User: The target is a bacterial BolA family transcriptional regulator.

Target sequence: MNYVHKIDKLLRECFEPIFLEVIDESELHRGHTGFKEGTQTHFKILISAKIFEKMPRVARERAIHKALGSSIMQDIHALSIKFQ

Starting binder: NNPGFEFGAETIPGALKISFEGPSREFIIRDEKDLEKALEKIRNAPPIVREYAGLVAFYFLMFKEKMRRQ

All structures and effects discussed here are computed predictions, untested by experiment.

Binder F58, in helix 2, rests against target H65. Is the F58E mutant expected to bind less well than the starting design?

Advisor: No, much better binding is predicted. E58 forms a salt bridge with target R62, so this spot probably suits a negative charge better than an aromatic ring. F58E becomes the running best.

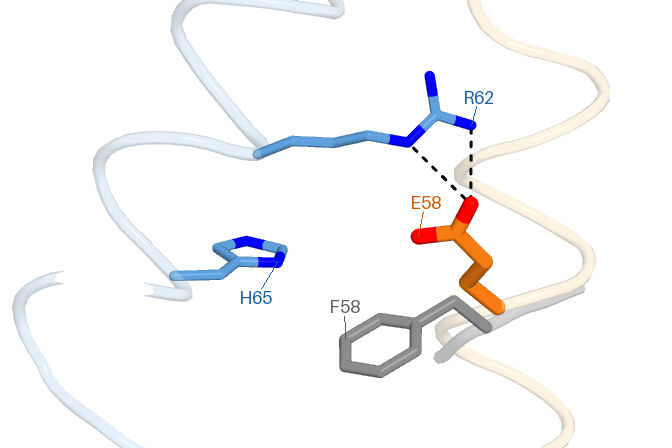
F58E beside target R62 and H65, with the old side chain gray, the new one orange and target residues blue. Dashes in these pictures mark polar contacts in a single prediction; the discussion ignores those that don't recur across predictions.

User: Binder E6, in strand 1, salt-bridges to target K44, hydrogen-bonds to S80 and lies against K82. If we make E6D, do we lose predicted affinity?

Advisor: Yes, predicted affinity falls sharply. D6 pairs with target R57 instead, and binder F7 loses its backbone hydrogen bond to target I81. Aspartate keeps the charge but seems too short for the original partners.

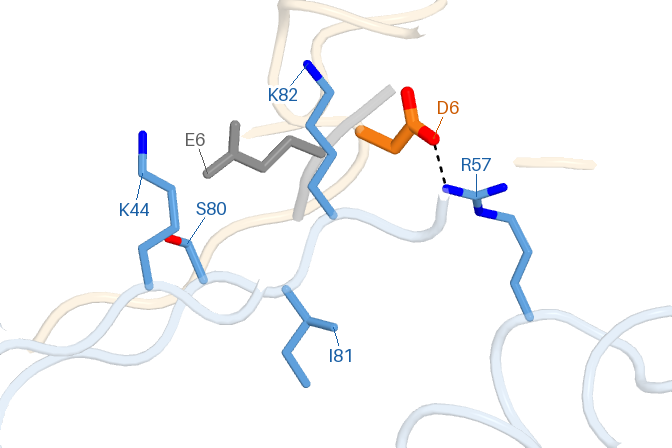
E6D with target K44, R57, S80, I81 and K82.

User: Binder P3, in a loop, has no stable target contact. How does P3N alter the interaction?

Advisor: The modelled interaction is essentially unaltered. N3 settles against target Q84, apparently adding little, and the swap is not kept.

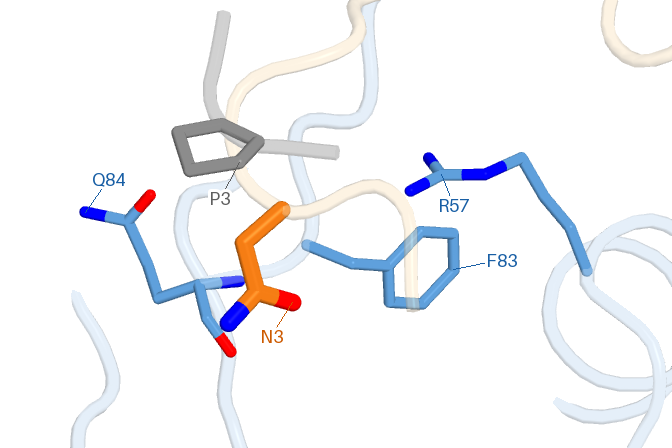
P3N with target R57, F83 and Q84.

User: Back to binder E6 and its contacts with target K44, S80 and K82. Describe how E6N is expected to bind compared with the running best.

Advisor: It is predicted to bind far more weakly. N6 only grazes target I81 and K82, and the salt bridge is gone. Both replacements shorten the side chain, suggesting that glutamate's reach matters, probably along with its charge.

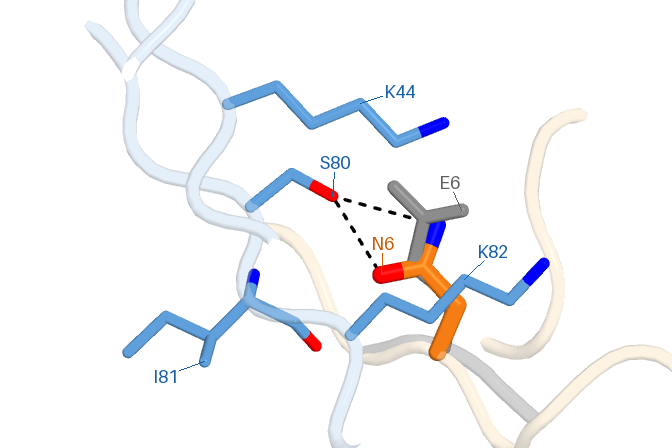
E6N with target K44, S80, I81 and K82.

User: Binder N1, at the chain's tip, makes no lasting target contact. Is N1F predicted to be a stronger binder than the running best?

Advisor: No, it is predicted to be about equivalent. F1 finds no lasting partner either, and contact shifts elsewhere seem to balance out. The running best remains F58E.

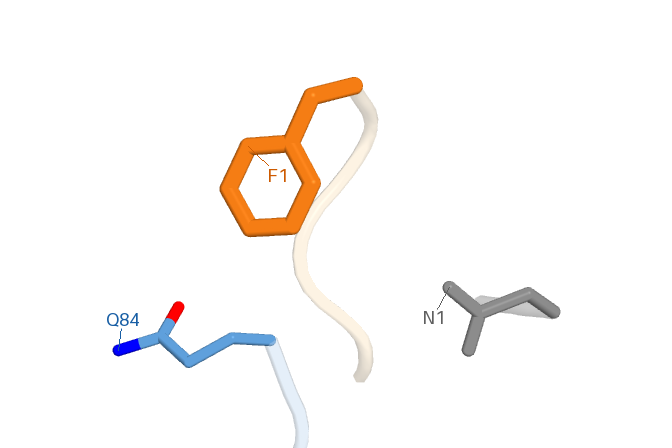
N1F near target Q84, with the old binder laid onto the new pose.

User: Binder E65, in helix 2, just brushes target Q74. Is E65W expected to harm binding?

Advisor: Yes, it is predicted to be harmful. W65 also only brushes Q74, while binder N2 loses a backbone hydrogen bond to target R57. N1F loses that bond without penalty, so the contacts leave this drop unexplained.

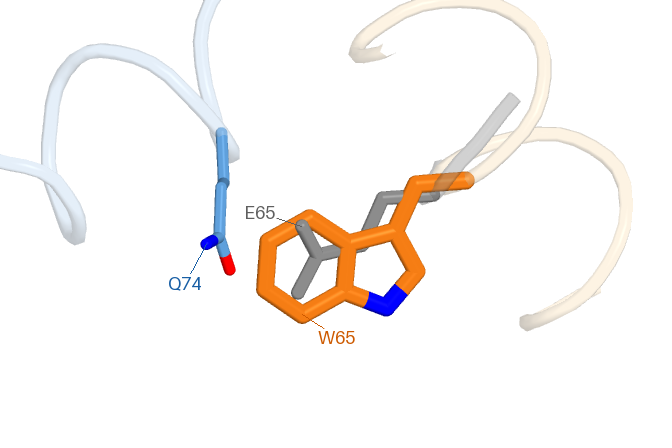
E65W with target Q74.

User: Binder F5, in the loop before strand 1, leans on target R57. Is F5H expected to bind less well than the running best?

Advisor: Yes, much weaker binding is predicted. H5 still meets R57, but binder Y52 loses its packing there and its hydrogen bond to target E61. A larger, less polar ring probably supports this cluster better.

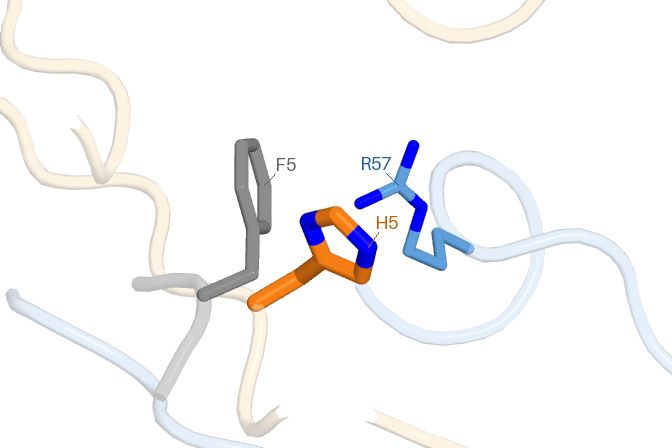
F5H with target R57.

User: Binder E10, in strand 1, hydrogen-bonds to target H42 and sits against H42 and A78. Does E10N cost predicted affinity?

Advisor: Yes, computed affinity falls. N10 keeps the A78 contact but lets go of H42, perhaps because the shorter, neutral side chain is a poorer partner for histidine.

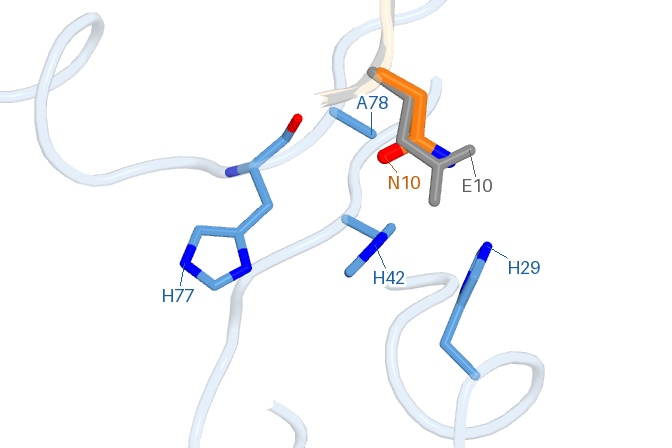
E10N with target H29, H42, H77 and A78.

User: Binder G22 lies in a loop with no persistent target contact. State how G22N alters the interaction.

Advisor: The predicted interaction is greatly enhanced. N22 has no persistent contact either, but the binder's opening stretch rearranges. Binder E6 gains a salt bridge to target K82 and gives up its hydrogen bond to S80. Binder P3 gains a backbone hydrogen bond to K82, and binder F7 moves its own from target I81 to S80. The effect is presumably indirect, perhaps through the loop's shape. F58E/G22N becomes the running best.

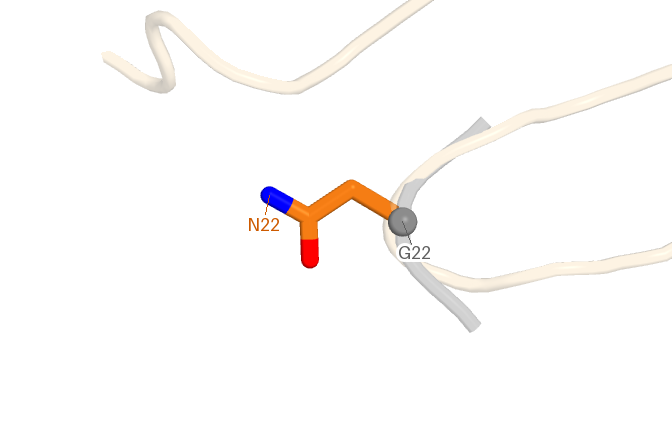
G22N, with no target residue close enough to be drawn.

User: Binder F5 still lies against target R57. How is F5E predicted to bind compared with the running best?

Advisor: It is expected to bind far more weakly. No reliable binding arrangement emerges, so its contacts are uncertain. Together with F5H, this suggests that the position needs a nonpolar ring, even beside a positively charged arginine.

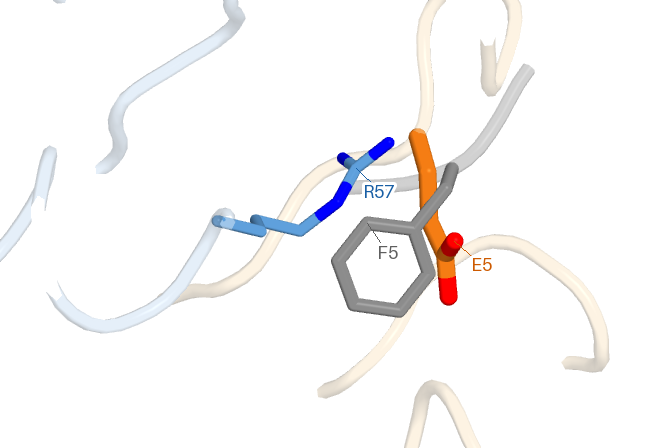
F5E with target R57.

User: Binder E51, in helix 2, lightly touches target R57 and V58. Is E51R expected to be a stronger binder than the running best?

Advisor: No, it is predicted to be far weaker. R51 only skims V58. Binder I48 loses its packing on target R57, although binder Y52 gains a hydrogen bond there. A positive charge near this arginine is plausibly repelled.

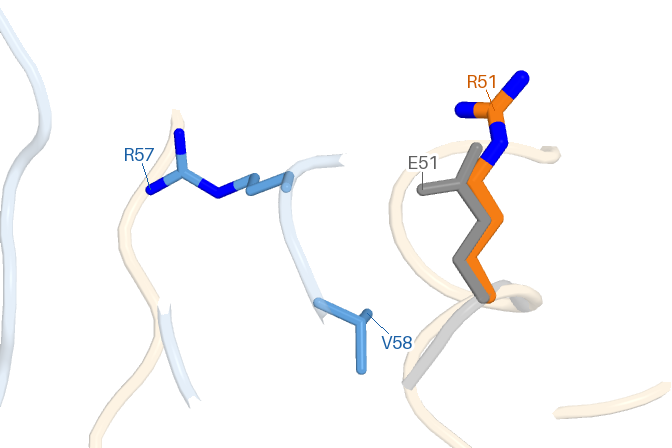
E51R with target R57 and V58.

User: Binder Y52, in helix 2, nestles against target R57, V58 and E61 and hydrogen-bonds to E61. Is Y52W likely to be harmful?

Advisor: Yes, the predicted harm is large. W52 retains only the R57 contact, and the hydrogen bonds and salt bridge that came with G22N revert. Tryptophan is bulkier and lacks tyrosine's hydroxyl, which likely spoils the fit with E61.

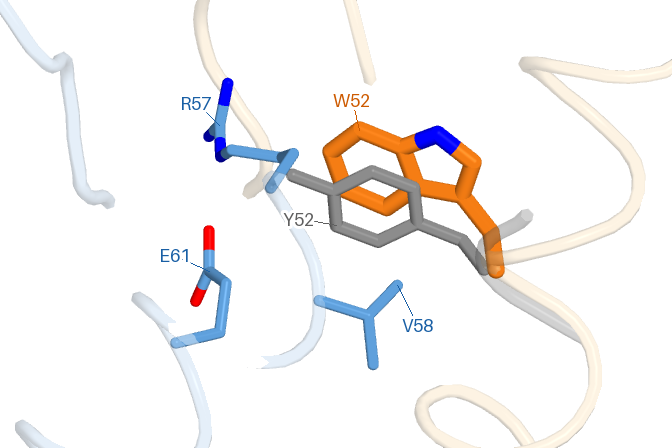
Y52W with target R57, V58 and E61.

User: Take binder E51 again, at the fringe of target R57 and V58. Is E51D expected to bind less well than the running best?

Advisor: No, comparable binding is predicted. D51 grazes V58, and binder L55 picks up contact with target H65. Set beside E51R, this suggests that charge matters more here than length. The running best is unchanged.

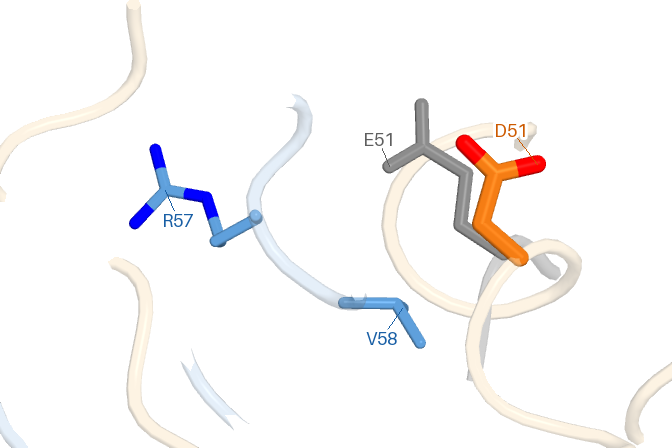
E51D with target R57 and V58.

User: Binder P3 now makes a backbone hydrogen bond to target K82. If we make P3D, do we lose computed affinity?

Advisor: No, predicted affinity is roughly kept. D3 trades that bond for a salt bridge with target R57. As with P3N, the position appears tolerant, and the swap is not carried forward.

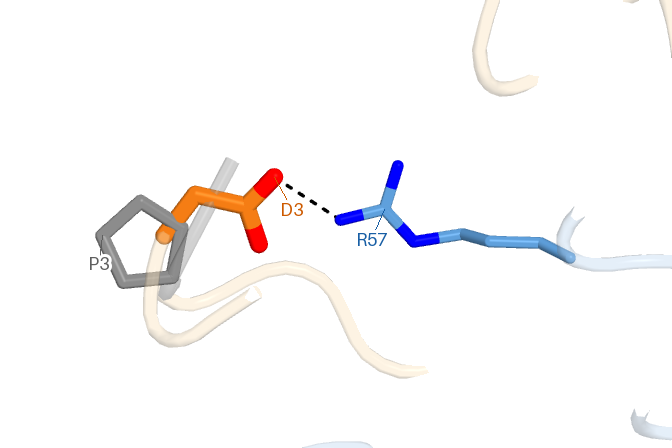
P3D with target R57.

User: Binder Y59, in helix 2, hydrogen-bonds to target H65 and presses against H65 and M73. How does Y59Q alter the interaction?

Advisor: The modelled interaction is greatly diminished, and the binder has no trustworthy placement. Glutamine can hydrogen-bond, but probably cannot replace the ring's broad surface against histidine and methionine.

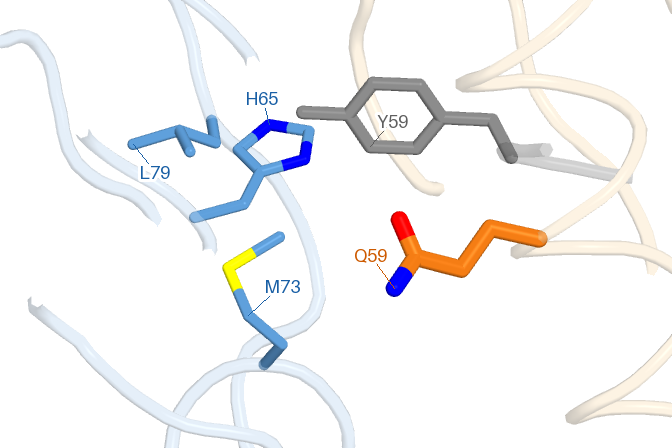
Y59Q with target H65, M73 and L79, the mutant laid onto the earlier design's pose.

User: Binder E10 still contacts target A78 and hydrogen-bonds to H42. Describe how E10L is expected to bind compared with the running best.

Advisor: It is predicted to bind much more weakly. L10 keeps A78 but loses H42, and binder F7 loses its backbone hydrogen bond to target S80. Leucine's side chain cannot hydrogen-bond, and since E10N also loses H42, that contact likely matters.

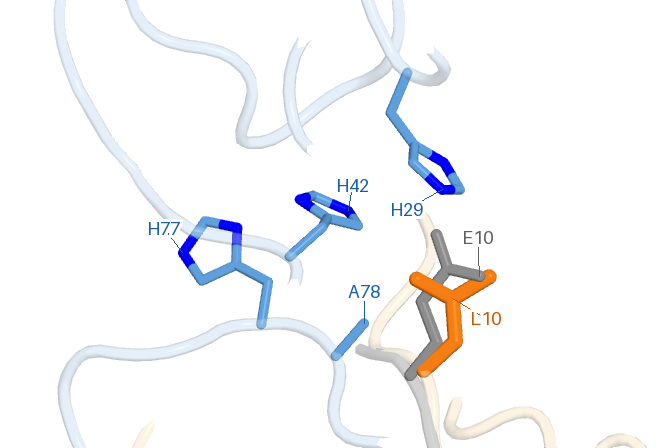
E10L with target H29, H42, H77 and A78.

User: Which design is best overall, and what does this target want from a binder?

Advisor: The best is F58E/G22N, with a confidently modelled interface and far better predicted binding than the start.

Its sequence is: NNPGFEFGAETIPGALKISFENPSREFIIRDEKDLEKALEKIRNAPPIVREYAGLVAEYFLMFKEKMRRQ

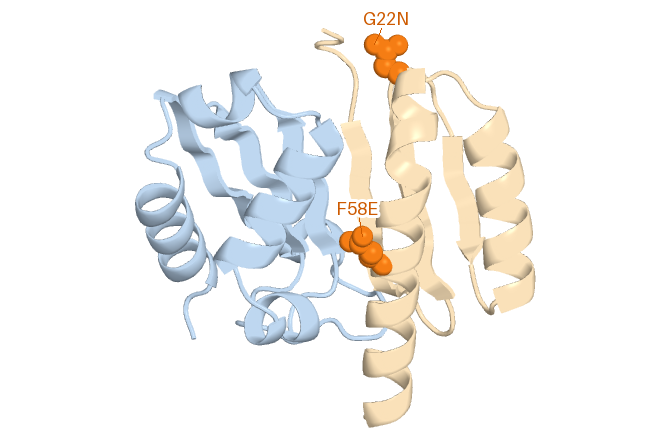
The whole final complex, target pale blue and binder pale orange, with side chains that differ from the start as orange spheres.

The predictions favor a binder strand that pairs with the target's strand edge, with backbone hydrogen bonds from binder F7, A9 and T11 to target S80, L79 and H77. Along it they favor long acidic side chains: binder E6 for target K44 and K82, and binder E10 for target H42.

Against the target's helical surface, they favor phenylalanine at binder position 5 for target R57, tyrosine at 52 for R57, V58 and E61, tyrosine at 59 for H65 and M73, and glutamate at 58 for R62. Binder M62 and K66 extend the interface around target M73 and Q74, though neither is varied here. Asparagine at binder position 22 appears to help indirectly, while positions 1 and 3 tolerate the swaps tried.

In the binder, the predictions argue against shortening E6, breaking E10's hydrogen bond, putting polar replacements at F5 or Y59, placing tryptophan at 52 or 65, and introducing a positive charge at 51.